# Mutating an antibody against a molybdopterin-binding domain protein

The target is an oxidoreductase molybdopterin binding domain-containing protein from Actinomycetes: MALLGDLARPTRLTVTALRAWPERDMDVSFECATSGVQRHRFRGPLLYDVLVAAGPAFGPAGRRDRLRFLITVTGLDGHLALLSWAEIDPDFCGAPVLLATWADGAPLDGPGPQLVVPQDRCGARHISGISAVRVAAHLPAPAG

The starting binder is an antibody Fv: VH: QITLKESGPTLVKPTQTLTLTCTFSGFSSDTFFVFLSWIRQPPGKALEWLASILKKDLKDYNPSLKSRLTVTKDTSKNQVVLTMTNMDPVDTATYYCARIDQTAFDYWGQGTLVTVSS VL: DIQMTQSPSSLSTSVGDRVTITCRASQDIYNLLAWYQQKPGKAPKLLIYDADKLQSGVASRFSGSGSGTDFTFTISSLQPEDVATYFCQQSQLDPITFGQGTKLEIK

Folding the sequences together gives this model.
């Protein structure tokens, strides 16, 4: 998994590396158009904890600069989902979005990490086999 | 000064188990995103990644060789140990210990040539 | 596994010439590409990381560019000490894989 964008420490993170963070176990339900209601148990770190460790390049204006940041999650199959930074930030929405390393008792070392978006009714943002997470300002910082 | 040095046997017979030790110094092995890795190079061939280790329980193996490989780390001795079972003449290669910091191998040991022959 | 294909496999050129080596990944690796120099009997030396970033202590005549699947390594003006094999490496997916190398010689 590539970790890219406006970060002090862009890097790669394997499922093994993600297990170095504190992990949460979470029971999640969502609706799938083809399979109906799905129930799964996931384990993994908070997306917020992983991304702050990479040092997002927020501007000097504090909370207001964070409002301009987007998180783009791309799977190996080309599926893409967006999150706002504020969606996962405890100063704002604080949604407990995970980068799962386990799903339903099985390790994800082979398939790759999975995005878990527990606040969603629809399962479409649960990107499997994450290839990249990009953190970047949607608009450029104001010119001085 | 960052150093890595490989040690172990230079000649192994087919079916035997190879054990190689990497002794490292000059950096903290507990740094986040820093893995110690084993990489081999058969004569005149491309490099092949074997395994990486961050912590005792945080290891990655090349899937094609995973059943033959074990990597361990002893932080008190600044050592990483590679064990490779059931050696075959095709495993003849120079074996390197290397450090991956973020995305690339920035420091390498000098390597040790291991010959597998009957 | 991600296959890394280098071109050319060997190159012979003159001191002062511009050298270009390419590396193609079998799938998107974003910018997670490194370039190494290896002299006979020696360990590889990191030159370029993250596709275009120069490693500390490496001469400025070396550069890299590209993203996605197509990457280029350039020596702006070949020096005698640059005779070596050069190869790329991806770190997007395990197993980490390397190109087969480009052997650079002076005419």
């Amino acid at each position: 998994m590539a970790l890219l964008g406006d970060l002090a420490r862009p890097t790669r993170l394997t499922v093994t590396a993600l297990r170095a963070w504190p992990e949460r176990d979470m029971d999640v339900s969502f609706e799938c158009a083809t399979s109906g209601v799905q129930r799964h148990r996931f384990r993994g770190p908070l997306l917020y904890d992983v991304l702050v460790a990479a040092g997002p390049a927020f501007g000097p204006a504090g909370r207001r600069d964070r409002l301009r940041f987007l998180i783009t999650v791309t799977g190996l199959d080309g599926h893409l989902a967006l999150l706002s930074w504020a969606e996962i930030d405890p100063d704002f929405c604080g949604a407990p979005v995970l980068l799962a390393t386990w799903a339903d008792g099985a390790p994800l070392d082979g398939p790759g990490p999975q995005l878990v978006v527990p606040q969603d009714r629809c399962g479409a943002r649960h990107i499997s086999g994450i290839s990249a997470v990009r953190v970047a300002a949607h608009l450029p910082a104001p010119a001085g | 000064q960052i150093t890595l040095k490989e040690s172990g046997p230079t000649l192994v017979k087919p079916t035997q188990t190879l054990t190689l030790t990497c002794t490292f110094s000059g950096f903290s092995s507990d740094t986040f995103f820093v893995f110690l890795s084993w990489i081999r190079q058969p004569p005149g061939k491309a490099l092949e990644w074997l395994a990486s280790i961050l912590k005792k329980d945080l290891k990655d193996y090349n899937p094609s060789l995973k059943s033959r490989l074990t990597v361990t780390k002893d932080t008190s001795k600044n050592q990483v140990v590679l064990t490779m079972t059931n050696m075959d003449p095709v495993d003849t290669a120079t074996y390197y210990c290397a450090r991956i910091d973020q995305t690339a191998f920035d420091y390498w040991g000098q390597g040790t040539l291991v010959t597998v022959s009957s | 596994d991600i296959q890394m294909t280098q071109s050319p496999s060997s190159l012979s050129t003159s001191v002062g010439d511009r050298v270009t080596i390419t590396c193609r990944a079998s799938q998107d690796i974003y910018n997670l590409l490194a370039w190494y120099q290896q002299k006979p009997g020696k360990a590889p030396k990191l030159l370029i990381y993250d596709a275009d970033k120069l490693q500390s202590g490496v001469a400025s005549r070396f550069s890299g560019s590209g993203s996605g699947t197509d990457f280029t390594f350039t020596i702006s003006s070949l020096q005698p000490e640059d005779v070596a094999t050069y190869f790329c490496q991806q770190s997007q997916l395990d197993p980490i894989t390397f190109g087969q190398g480009t052997k650079l010689e002076i005419k």

Binder residues carry the prefix H: for the heavy chain or L: for the light chain, and target residues have no prefix. Numbering runs sequentially along each chain and does not follow an antibody scheme.

The site spans strand residues such as A2, T11, R12 and S131 and a helical patch around T16, A17 and A20. In the starting design, H:F32, H:F33 and H:F35 cover a largely nonpolar surface that includes L13, A17, A20 and W21, while H:D60 hydrogen-bonds to T14 and T16. The light chain gathers L:S91, L:D94 and L:I96 around R12 and lays L:Y30 across A2, L4, S131 and A132.

Every structure and every effect on binding here comes from computation, not experiment. Each mutant is built on the best design so far, the baseline, and compared with it.

## L:Q92->L

This mutant is predicted to bind the target better. Glutamine in CDR-L3 hydrogen-bonds to the backbone of A2 and S131. Leucine gives up those bonds and packs against M1 and A2, while L:L32 gains contact with R12. Nonpolar packing seems to be worth more here than hydrogen bonds that water could also supply. The mutant becomes the baseline.

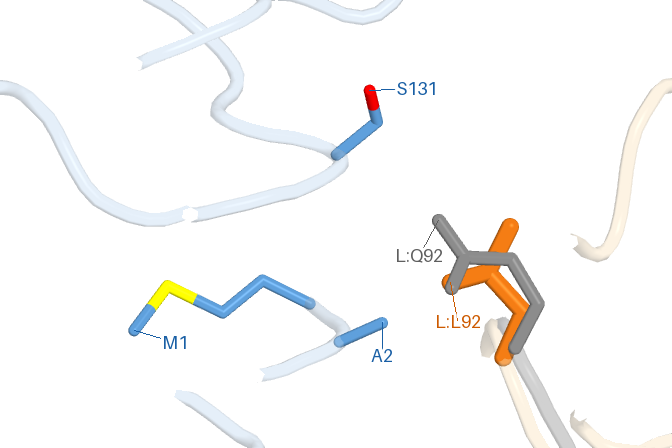
L:Q92->L beside M1, A2 and S131, with the old side chain in gray, the new one in orange and target residues in blue. These views use one predicted model apiece and draw its polar contacts as dashes; the text counts only contacts that most of the models share.

## H:F32->Y

Relative to the baseline, predicted binding is about unchanged. Either ring at this CDR-H1 position rests against A20 and W21, and the added hydroxyl finds no evident partner. The baseline keeps phenylalanine.

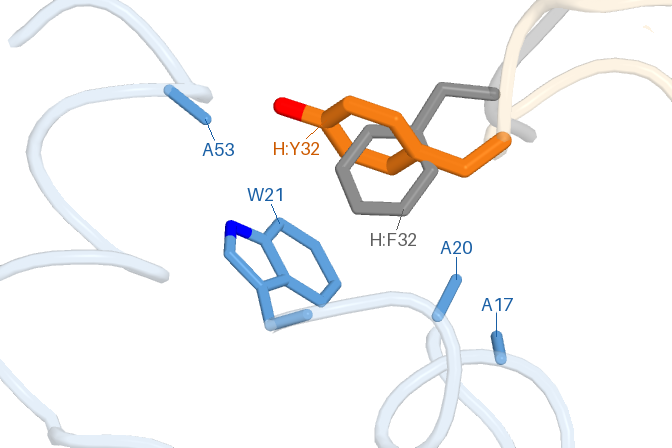
H:F32->Y with target residues A17, A20, W21 and A53.

## H:F33->M/H:I100->L

The modelled binder is likely tighter than the baseline. In CDR-H1, H:F33 contacts T11, L13 and W21. Methionine keeps the latter two and trades T11 for A17, while neighboring H:F32 loses A20. In CDR-H3, both H:I100 and H:L100 only graze R12.

A flexible nonpolar chain may fit this patch better than a rigid ring, but the mutations arrive together, so neither can take the credit. Both are carried forward.

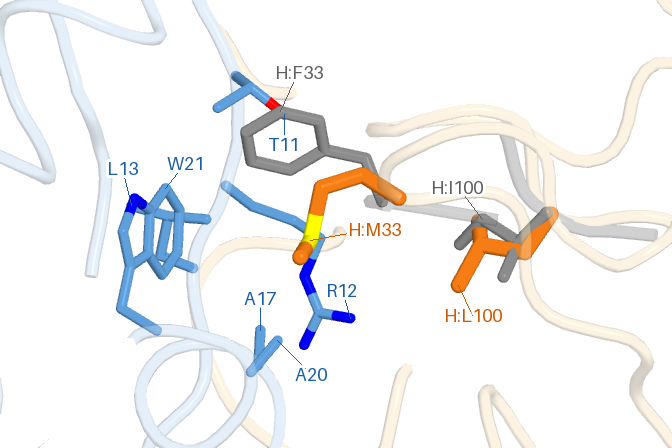
H:F33->M/H:I100->L with target residues T11, R12, L13, A17, A20 and W21.

## H:T103->Q/L:L92->P

This pair is predicted to reduce affinity sharply. In the baseline, H:T103 in CDR-H3 lies against T11 and R12, and L:L92 covers M1 and A2. The mutant cannot be placed reliably on the target, so there are no new contacts to read. Proline may distort CDR-L3, or glutamine may crowd the target's strand. The baseline stands.

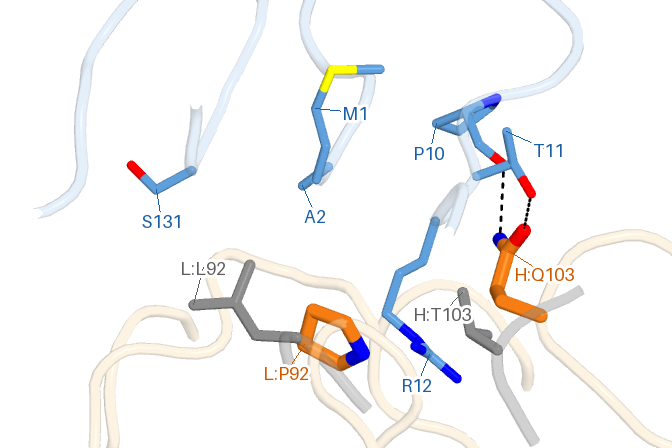
H:T103->Q/L:L92->P with target residues including M1, A2, T11 and R12.

## H:Q102->W

The computed consequence for complex formation is a large loss. Tryptophan in CDR-H3 keeps glutamine's contact with T11 and adds R9. Over in CDR-H2, however, hydrogen bonds disappear between the H:K59 backbone and T16, and between H:D60 and T14. The bulky ring may shift how the heavy chain sits, gaining a local contact at a cost elsewhere. Glutamine stays.

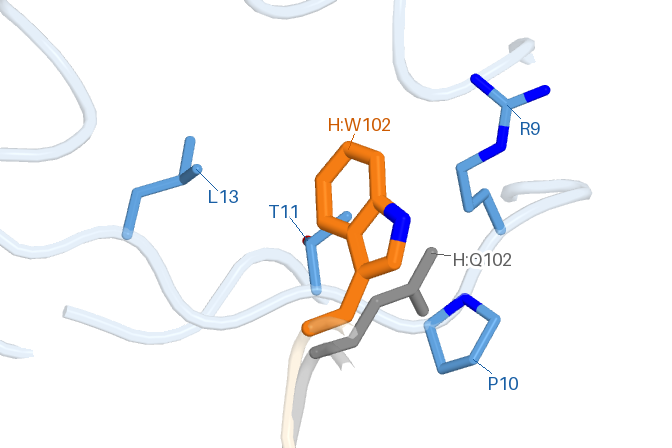
H:Q102->W with target residues R9, P10, T11 and L13.

## H:K59->R/L:L92->W

The prediction for this pair is a major setback. The baseline has a backbone hydrogen bond from H:K59 to T16, and L:L92 against M1 and A2, but the mutant yields no trustworthy bound arrangement. Arginine preserves the charge, whereas tryptophan adds considerable bulk, so crowding near M1 is plausible but unproven. Neither mutation is kept.

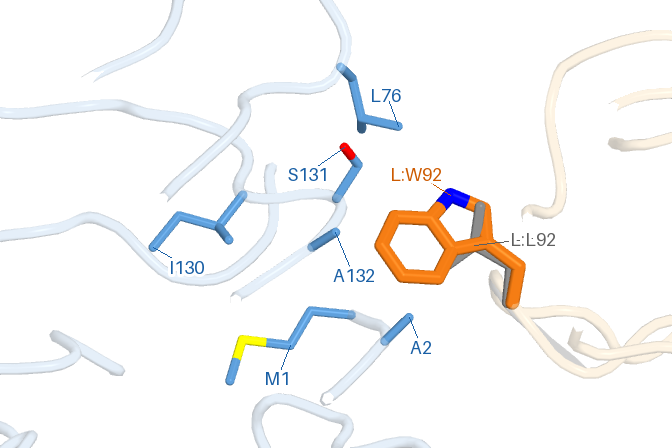
L:L92->W near M1, A2, L76 and S131, with the mutant laid onto the earlier design's pose.

## L:Y30->Q

This mutant is expected to bind the target less well. Glutamine in CDR-L1 still reaches A2, L4 and A132, but loses both the packing and the hydrogen bond that tyrosine makes with S131. The ring probably does two jobs, covering the strand surface and holding a hydroxyl in place. Tyrosine remains.

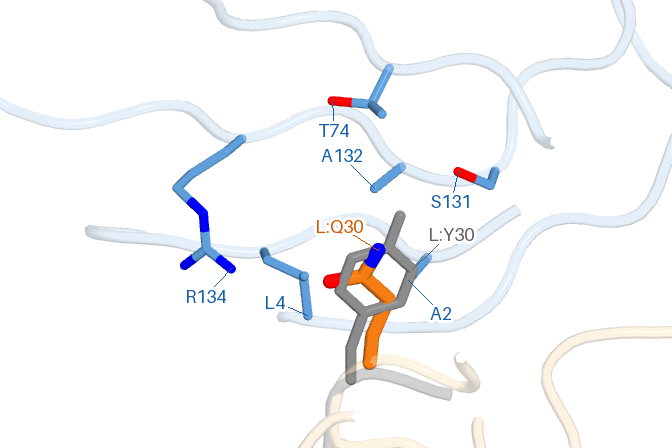
L:Y30->Q with target residues including A2, L4, S131 and A132.

## H:F35->E/H:K59->V

Against the baseline, computed binding improves. In CDR-H1, H:F35 leaves its contact with A17, and the replacement glutamate only brushes R12. In CDR-H2, valine lacks the backbone hydrogen bond of H:K59 and scarcely meets T16.

These local contacts do not explain the gain. Elsewhere, H:F32 picks up T11 and A53, H:M33 exchanges W21 for T11, and L:L93 loses L76. The benefit may come from CDR-H1 settling differently, though it cannot be assigned to either mutation. This mutant becomes the baseline.

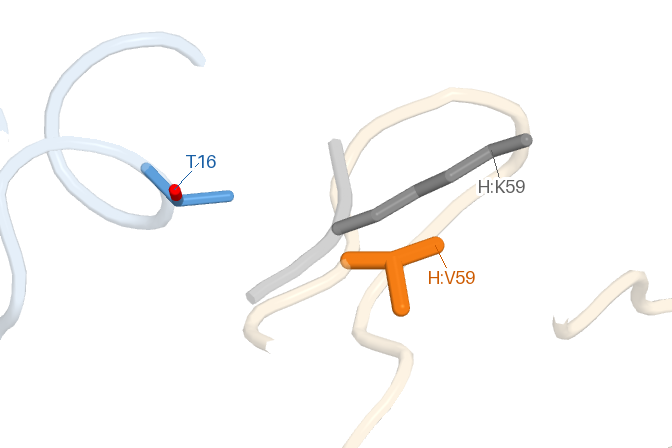
H:K59->V beside target residue T16.

## H:T103->I

The model suggests a looser binder than the baseline. Threonine now contacts only T11, and isoleucine reaches both T11 and R12. However, H:F32 loses T11, and H:M33 loses T11 and A17 while regaining W21. The larger side chain appears to unsettle CDR-H1 packing, and threonine is retained.

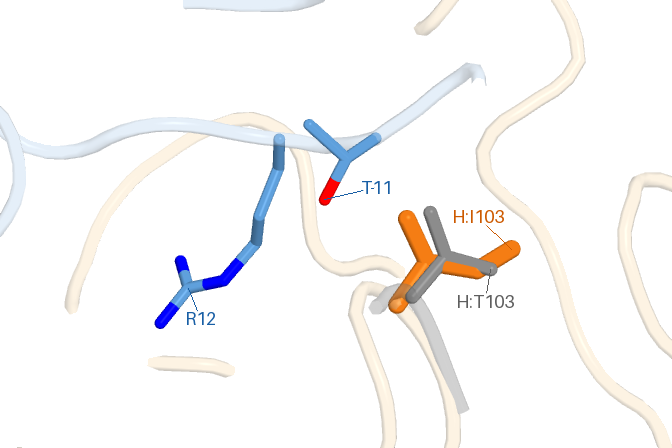
H:T103->I with target residues T11 and R12.

## H:D60->G/L:D94->G

These mutations are computed to be strongly affinity-reducing. H:D60 in CDR-H2 sits against T14 and T16 and hydrogen-bonds to both, while L:D94 in CDR-L3 forms a salt bridge with R12. With glycines there, no dependable complex emerges. Losing the carboxylates and loosening the loops could both contribute, and the two positions cannot be weighed separately. Both aspartates stay.

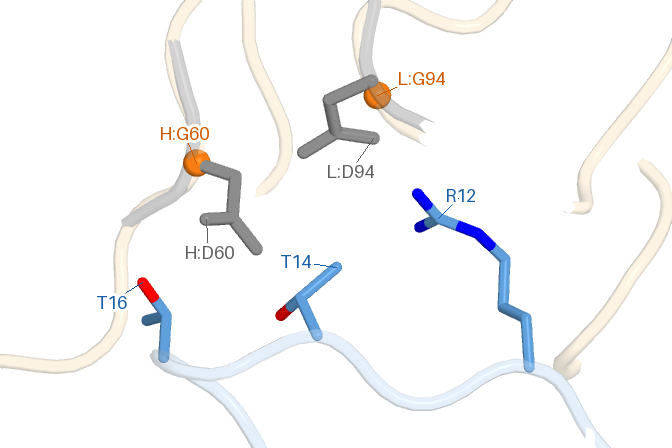
H:D60->G/L:D94->G near R12, T14 and T16, with the mutant laid onto the earlier design's pose.

## L:S91->E

For complex formation, the predicted result is a heavy loss. Serine in CDR-L3 makes a backbone hydrogen bond to R12. Glutamate replaces it with packing and a salt bridge, which looks attractive in isolation. Yet H:F32 loses T11 and H:M33 loses T11 and A17, although H:M33 regains W21 and L:L93 regains L76.

R12 already has an acidic partner in L:D94, and fitting a longer, charged side chain nearby may displace the rest of the interface. The baseline is unchanged.

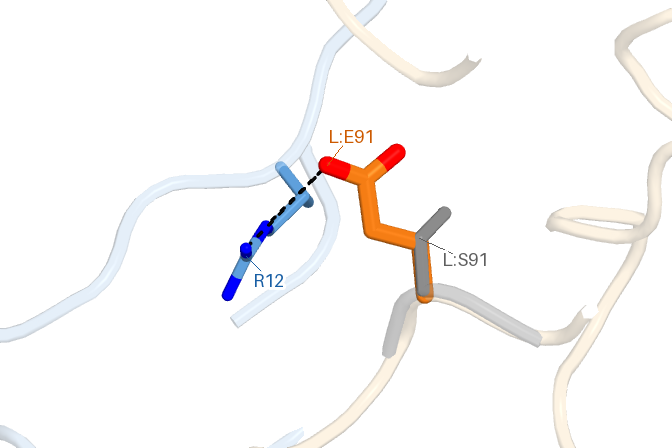
L:S91->E beside target residue R12.

## L:S91->Q

This mutation is a predicted setback, though a smaller one than glutamate. Glutamine loses the backbone hydrogen bond and hardly reaches R12. H:F32 also comes away from R9 and T11, and H:M33 from A17. Since a neutral side chain fares poorly too, size is probably part of the problem, with charge perhaps adding to it. Serine stays.

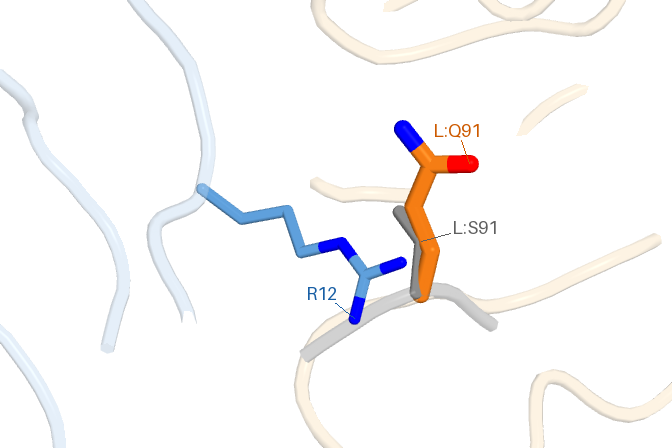
L:S91->Q beside target residue R12.

## H:Q102->L

This mutant is predicted to bind about as well as the baseline. Glutamine contacts T11 and hydrogen-bonds to the P10 backbone. Leucine loses that bond but lies against R9 and T11 and makes a backbone hydrogen bond to T11. The trade appears even, suggesting room for a medium-sized side chain, polar or not, though not for tryptophan. The baseline keeps glutamine.

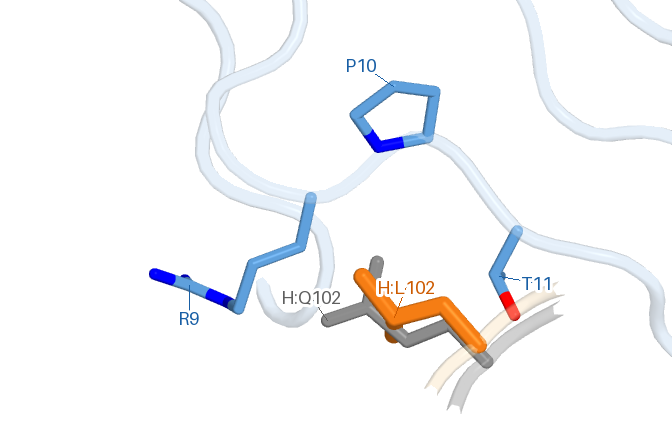
H:Q102->L with target residues R9, P10 and T11.

## H:F32->H/L:D50->K

Relative to the baseline, modelled binding deteriorates badly. H:F32 contacts R9, T11, W21, A53 and A54, of which histidine keeps only W21. In CDR-L2, L:D50 barely reaches P10, whereas lysine hydrogen-bonds to its backbone.

H:Q102 and H:T103 gain contacts with R12, but H:M33 loses T11, L13 and A17, and H:D60 ends up near the like-charged D109. The smaller, more polar ring may undo CDR-H1 packing, though the charge reversal could also be responsible. Neither mutation is kept.

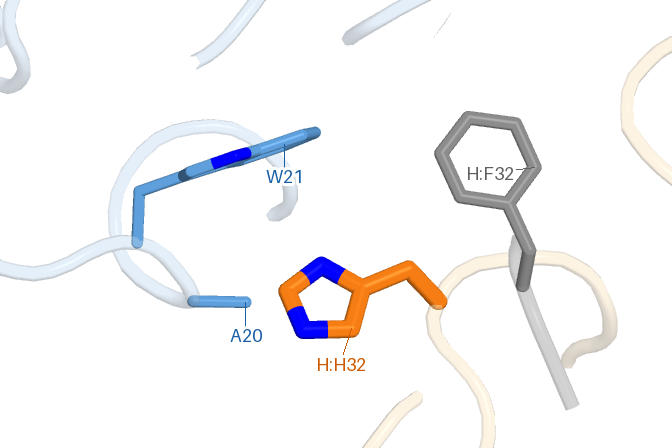
H:F32->H near A20 and W21, with the old binder laid onto the new pose.

## The resulting design

The best design overall carries H:F33->M/H:F35->E/H:K59->V/H:I100->L/L:Q92->L. It is predicted to bind far better than the start, and its interface is modelled with confidence.

Its sequence is: VH: QITLKESGPTLVKPTQTLTLTCTFSGFSSDTFMVELSWIRQPPGKALEWLASILKKDLVDYNPSLKSRLTVTKDTSKNQVVLTMTNMDPVDTATYYCARLDQTAFDYWGQGTLVTVSS VL: DIQMTQSPSSLSTSVGDRVTITCRASQDIYNLLAWYQQKPGKAPKLLIYDADKLQSGVASRFSGSGSGTDFTFTISSLQPEDVATYFCQQSLLDPITFGQGTKLEIK

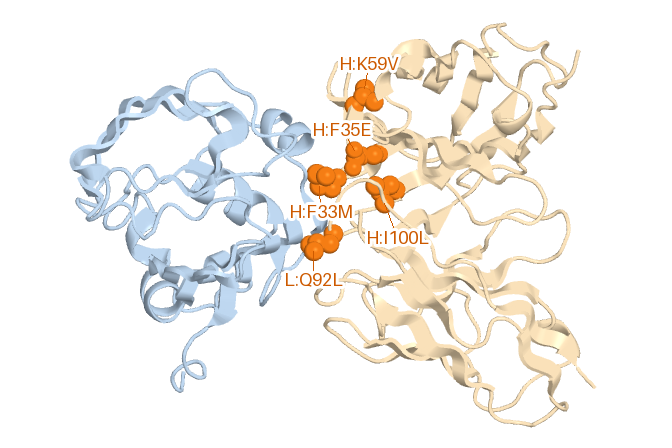
The final complex, with the target in pale blue, the binder in pale orange and side chains that differ from the start as orange spheres.

## What this target wants

The predictions favor nonpolar cover over T11, L13, A17 and W21, supplied by aromatic H:F32 and flexible H:M33. Tyrosine does about as well as H:F32 on an earlier baseline. At the other end of the site, they favor L:L92 against M1 and A2, and the ring and hydroxyl of L:Y30 at S131.

The favored design also keeps its polar anchors: H:D60 at T14 and T16, and L:D94 with the backbone of L:S91 at R12. The two aspartates are tested only as a pair. Near T11 and R12, modest size is preferred, with small residues at L:S91 and H:T103 and a medium one at H:Q102.

The models argue against enlarging those three positions, even to gain a contact or a salt bridge, because interactions elsewhere give way. Proline or tryptophan at L:L92 and histidine at H:F32 also warrant caution, although each appears only alongside another mutation.